Student: A tryptophan stands out near the start of our target, a CCR4-Not complex component Not1 C-terminal domain-containing protein.
The target sequence is: MHWRYLFLNAIANQLRYPNSHTHYFSCTMLYLFAEANTEAIQEQITRVLLERLIVNRPHPWGLLITFIELIKNPAFKFWNHEFVHCAPEIEKLFQSVAQCCMGQKQAQQVMEGSGAS
The starting minibinder, of 86 residues, is: MSKEGLKAFQIFLKKILKLFDNSDDDEKAFKELVRLFKEMKKGVSDDDDEEFKEIVKDFKSALKTLKEFLKENGIDVSDDELFNDN

Folding the sequences together gives this model.
Amino acid sequence: MHWRYLFLNAIANQLRYPNSHTHYFSCTMLYLFAEANTEAIQEQITRVLLERLIVNRPHPWGLLITFIELIKNPAFKFWNHEFVHCAPEIEKLFQSVAQCCMGQKQAQQVMEGSGAS
Amino acid sequence: MSKEGLKAFQIFLKKILKLFDNSDDDEKAFKELVRLFKEMKKGVSDDDDEEFKEIVKDFKSALKTLKEFLKENGIDVSDDELFNDN
């Protein structure tokens, strides 16, 4: 629990400062999400990104791009995971962040791809 | 990034995923991360792959940050020459 979460936070620190390598750390987070064997790892990755996006204003560019790719690209099936829908407050939080990141119309389209509503 | 650098990086990430699944001990996990990082560096000849060199530098910084996070959480891992500045 401690080292995995702390490692993911250390990687996320590299996404705060735009530089020529930000895309590799972004790809690292996305790769770990896509290839993870358990939803627990996928949830931790999402939590690390979301926590930093909520706290930091204006949103750090690398974190923003990584989260947008995660929730927008259907290959990750982000909105199909149980941890996204586990509580109304959490689902509303994800919806709010998605709207801030990509606008209301596009966020609604991405969330409707889940087929749950 | 060179084909050799990209391959070494992908192998490193796959091994990190296995470590995520199999590690219960934070100090042991950190030592294994450092070992895997050194293995990734060793697998690439250091010629003109400037992009790989910068990724290695940035991951070293991330491991240094993780060491400090572990220390803040009461887990003091042994020093490694990897973290010496200079």
How does the binder meet that tryptophan?

Tutor: Binder L19, F20, S23, D26 and A29 gather around it, at target W3. Beyond it, the binder's first helix reaches target Y31 and L32, while its third runs across target L6, F7, A10, Y24 and F25. All structures and effects on binding here are computed predictions, not measurements.

Student: Each change is to the binder, built on the running best. What is the predicted consequence of L13A?

Tutor: A decline. Binder L13, in the first helix, rests against target T28 and Y31. Alanine keeps Y31 but loses T28. Binder F9 gains contact with target Y24 and T28, which apparently does not make up for the shorter side chain. Leucine stays.

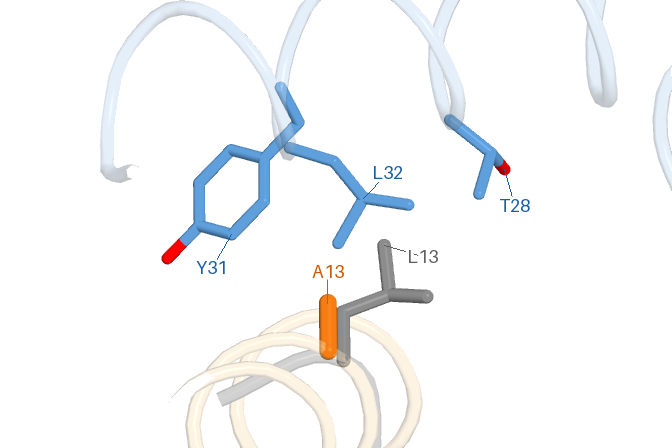
L13A beside target T28, Y31 and L32, with the old side chain gray, the new one orange and target residues blue. Here and below, any dashes link polar atoms that lie close in one sampled model; a bond that most other predictions lack is treated as absent in the text.

Student: Is the L70R variant expected to bind less or more avidly than the running best?

Tutor: Far less avidly, so it is dropped. Binder L70, in the third helix, lies against target L6, and with arginine the binder cannot be placed reliably. A charged group is probably a poor partner for that greasy side chain.

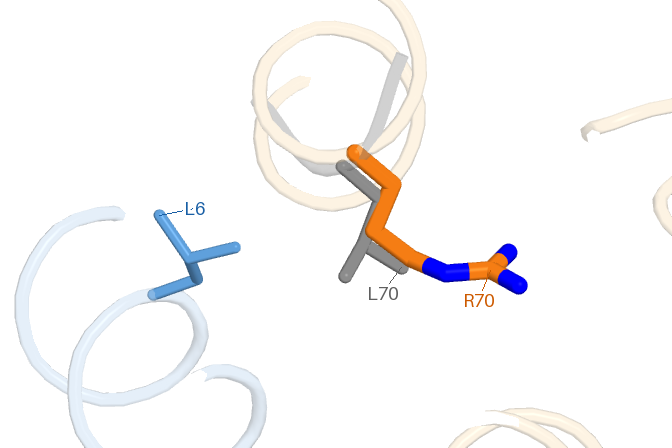
L70R beside target L6.

Student: What's the computed effect of K14Y?

Tutor: Negative, and lysine stays. At this first-helix position, lysine and tyrosine both merely graze target Y31, so the contacts do not explain the decline.

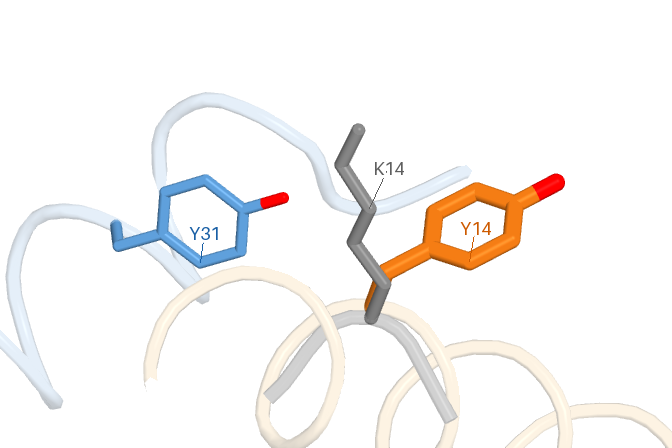
K14Y beside target Y31.

Student: Does F20M with S61K reduce binding?

Tutor: No, predicted binding holds about level, though neither change is kept. Binder F20, in the first helix, nestles among target W3, R4, F7, L8, L32 and I41. Methionine retains all but L32, along with the backbone hydrogen bond to R4, suggesting that a flexible hydrophobic chain can replace much of the ring. Binder position 61 only brushes target Q14 either way, and binder D58 loses its hydrogen bond to target H21.

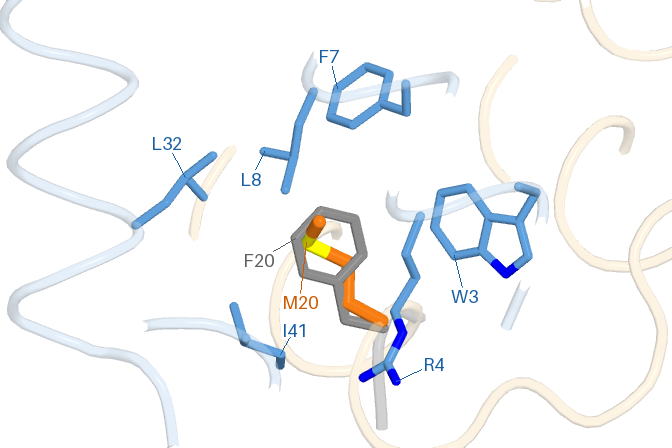
F20M among target W3, R4, F7, L8, L32 and I41.

Student: Describe the modelled consequence of K14I with L19N.

Tutor: A large decline, and both are discarded. Binder K14 hardly meets target Y31, whereas L19, further along the first helix, leans on target W3. The variant has no dependable bound arrangement. Putting polar asparagine against the tryptophan is a plausible cause, but the isoleucine may contribute too.

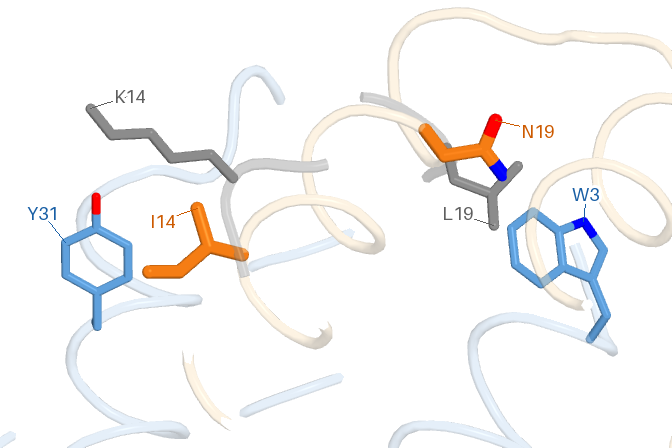
L19N and K14I with target W3 and Y31.

Student: Should L17E with F59S bind less or more avidly?

Tutor: Much less avidly, by prediction, so neither stays. Binder L17, in the first helix, touches target L32 and E35, and binder F59, in the third, sits against target F7, I11 and F25. How the variant docks is uncertain. Glutamate could repel E35, and serine could leave the hydrophobic patch uncovered, but their effects cannot be separated.

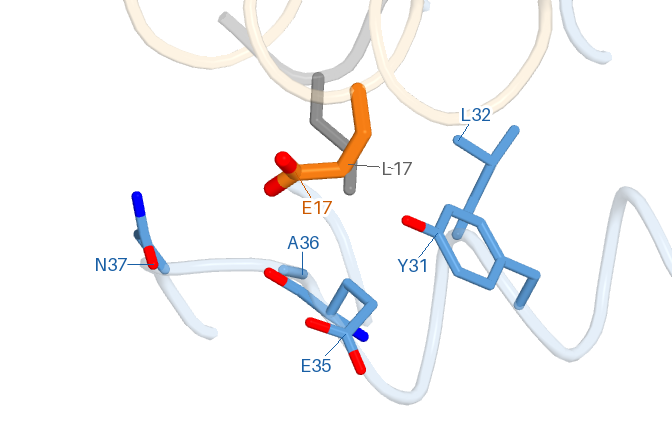
L17E near target Y31, L32, E35, A36 and N37.

Student: What's the predicted effect of A29V with F59L?

Tutor: Negative, so the starting design remains the running best. Binder A29, in the second helix, sits against target W3, where branched valine might be crowded. Leucine at binder 59 might cover target F7, I11 and F25 less fully than the ring does. Both ideas are tentative, because the variant yields no trustworthy complex.

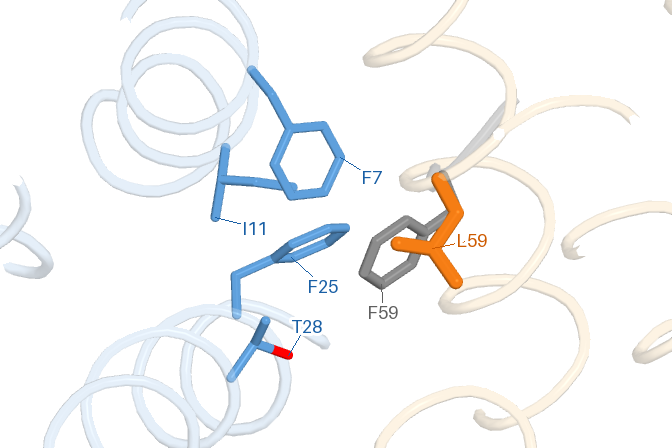
F59L near target F7, I11, F25 and T28, with the variant superimposed on the earlier design's pose.

Student: Does L66F reduce binding?

Tutor: No, it increases predicted binding and becomes the running best. In the third helix, binder L66 contacts target L6 and F7. Phenylalanine keeps both and reaches target W3, so the broader ring probably fits this aromatic corner better. Binder N73 also gains contact with target L6. The gain comes despite losing binder D26's hydrogen bond to the W3 backbone and binder A62's packing against target A10.

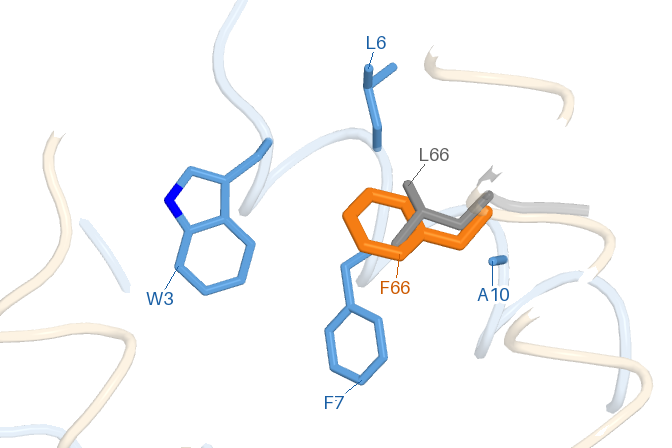
L66F among target W3, L6, F7 and A10.

Student: What consequence is expected from Q10R with A62G?

Tutor: A steep decline, and neither is kept. Binder Q10 has no consistent target partner, and A62 only skims target A10, I11 and Q14. Those light contacts explain little, and the variant's placement is unreliable. Glycine may destabilize the third helix, though the arginine cannot be excluded.

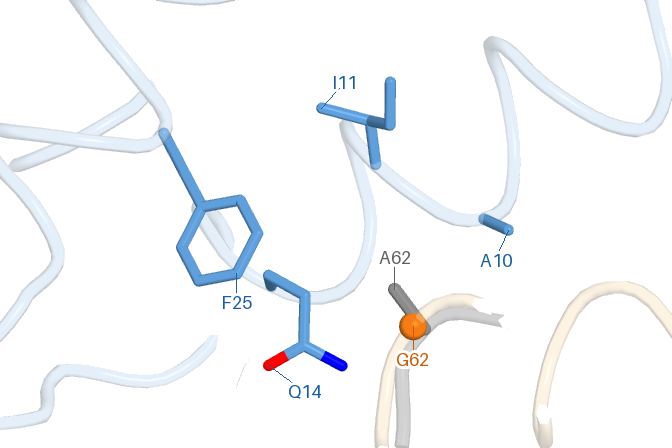
A62G near target A10, I11, Q14 and F25.

Student: Is L19V with D21E predicted to bind less or more avidly?

Tutor: More avidly, and both first-helix changes join the running best. Valine preserves leucine's hydrophobic contact with target W3. Binder D21 touches and hydrogen bonds to target N37, and glutamate keeps the touch while bonding to that residue's backbone. Its extra reach may help, but neither change is tested alone.

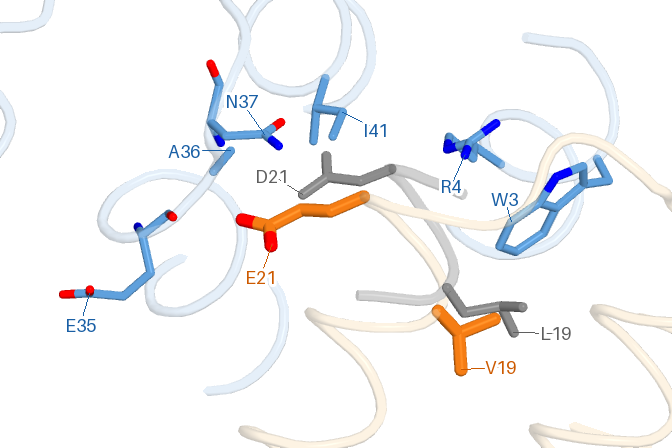
D21E and L19V with target W3, R4, N37 and nearby residues.

Student: What's the computed effect of D24Y with A62L?

Tutor: Roughly neutral, so the running best stands. Where binder A62 brushes target A10, I11, Q14 and F25, leucine packs against them all and adds F7. In the binder's loop, D24's salt bridge with target R4 gives way to a backbone hydrogen bond from Y24 to target W3. Binder S23 loses its backbone bonds to W3 and R4, and binder F59 loses target I11. Gains and losses may cancel.

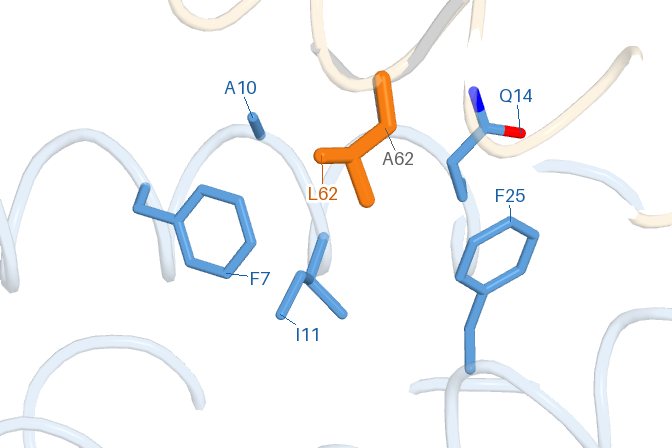
A62L among target F7, A10, I11, Q14 and F25.

Student: Does F9W with I16W reduce binding?

Tutor: Yes, predicted binding falls sharply, and both are dropped. In the first helix, binder F9 rests on target Y24 and binder I16 on target F7. With the tryptophans, no convincing complex emerges. One or both may be too bulky for the available space.

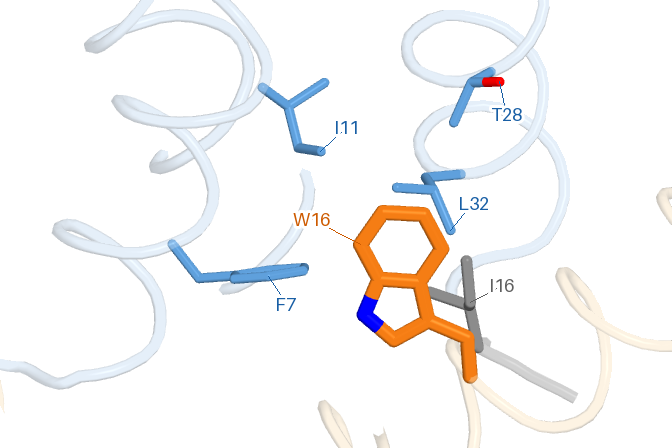
I16W near target F7, I11, T28 and L32.

Student: Describe the predicted consequence of A29F with E51M.

Tutor: A large decline, so neither carries forward. Binder A29 adjoins target W3, while binder E51, in the third helix, lies against target Y24 and hydrogen bonds to it. The new contacts cannot be read with confidence. Methionine's side chain gives up that bonding carboxylate, and phenylalanine might crowd W3. Crowding would fit the A29V variant too, but each includes a second change.

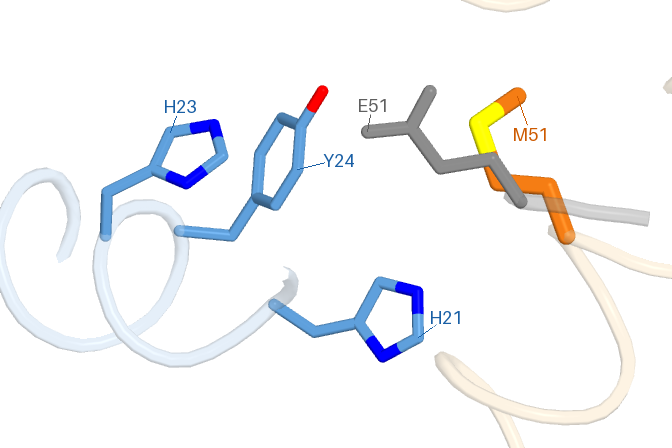
E51M near target H21, H23 and Y24, with the variant superimposed on the earlier design's pose.

Student: Should D58A with A62T bind less or more avidly?

Tutor: More avidly in the prediction, making this the running best. Binder D58 contacts target F25. Alanine keeps that, adds target H21 and makes a backbone hydrogen bond to target Q14. A helical turn away, threonine replaces A62's glancing contacts with packing on target A10, I11 and F25 and a hydrogen bond to Q14. Its methyl and hydroxyl plausibly suit this partly polar surface, though the credit belongs to the pair. Binder E54 loses target H21, and binder F59 loses target I11.

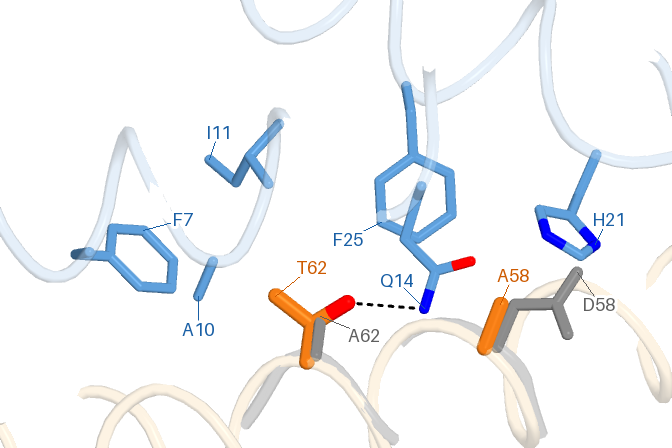
A62T and D58A with target A10, I11, Q14, H21 and F25.

Student: What's the modelled effect of A58I?

Tutor: Negative, so alanine stays. Isoleucine still meets target H21 and F25, but it packs against target Q14 without the backbone hydrogen bond, and binder T62 loses F25. The larger, branched side chain probably disturbs a close fit.

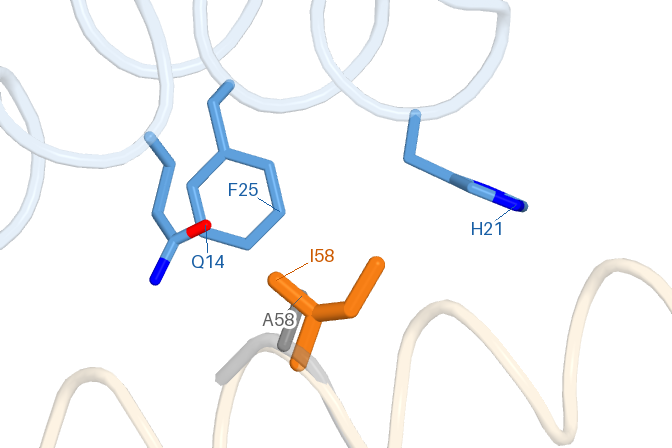
A58I beside target Q14, H21 and F25.

Student: Does K14R reduce binding?

Tutor: No, computed binding is about the same, and lysine is retained. Arginine preserves the positive charge and likewise only grazes target Y31.

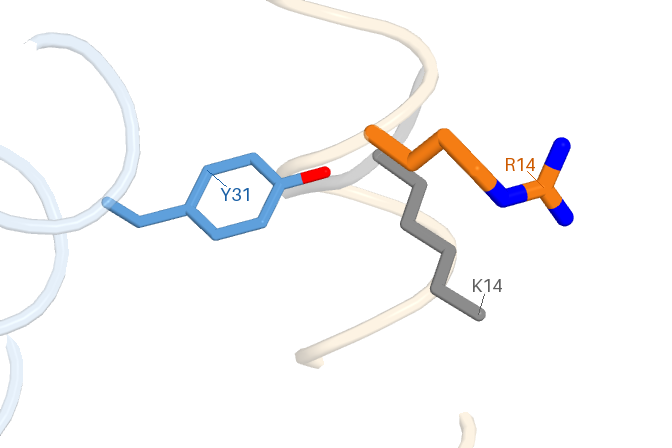
K14R beside target Y31.

Student: Which design is best overall?

Tutor: The one carrying L19V, D21E, D58A, A62T and L66F. Its predicted binding is far better than the starting design's, and its interface is modelled with confidence.
Its sequence is: MSKEGLKAFQIFLKKILKVFENSDDDEKAFKELVRLFKEMKKGVSDDDDEEFKEIVKAFKSTLKTFKEFLKENGIDVSDDELFNDN

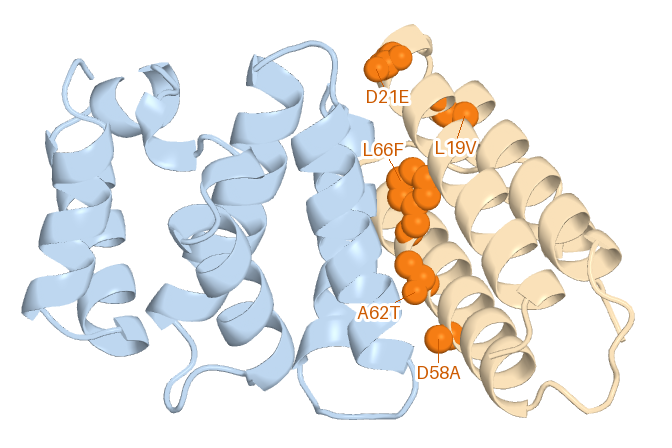
The whole final complex, with the target pale blue, the binder pale orange and side chains that differ from the start as orange spheres.

Student: What does this target want from a binder?

Tutor: The predictions favor hydrophobic cover for target W3, L6 and F7. Phenylalanine at binder 66 has the clearest support, alongside a large nonpolar residue at 20 and an aliphatic one at 19. They also favor keeping binder L13 against target T28 and Y31, L17 against target L32, and F59 against target F25.

Around that core, they favor small alanine at binder 58 paired with threonine at 62, both bonding to target Q14. The best design also has glutamates at 21 and 51, facing target N37 and Y24 respectively.

They argue against alanine at binder 13, tyrosine at 14, isoleucine at 58 and especially arginine at 70. Less certainly, because these changes come in pairs, they discourage polar replacements at 17, 19 and 59, extra bulk at 9, 16 and 29, and glycine at 62.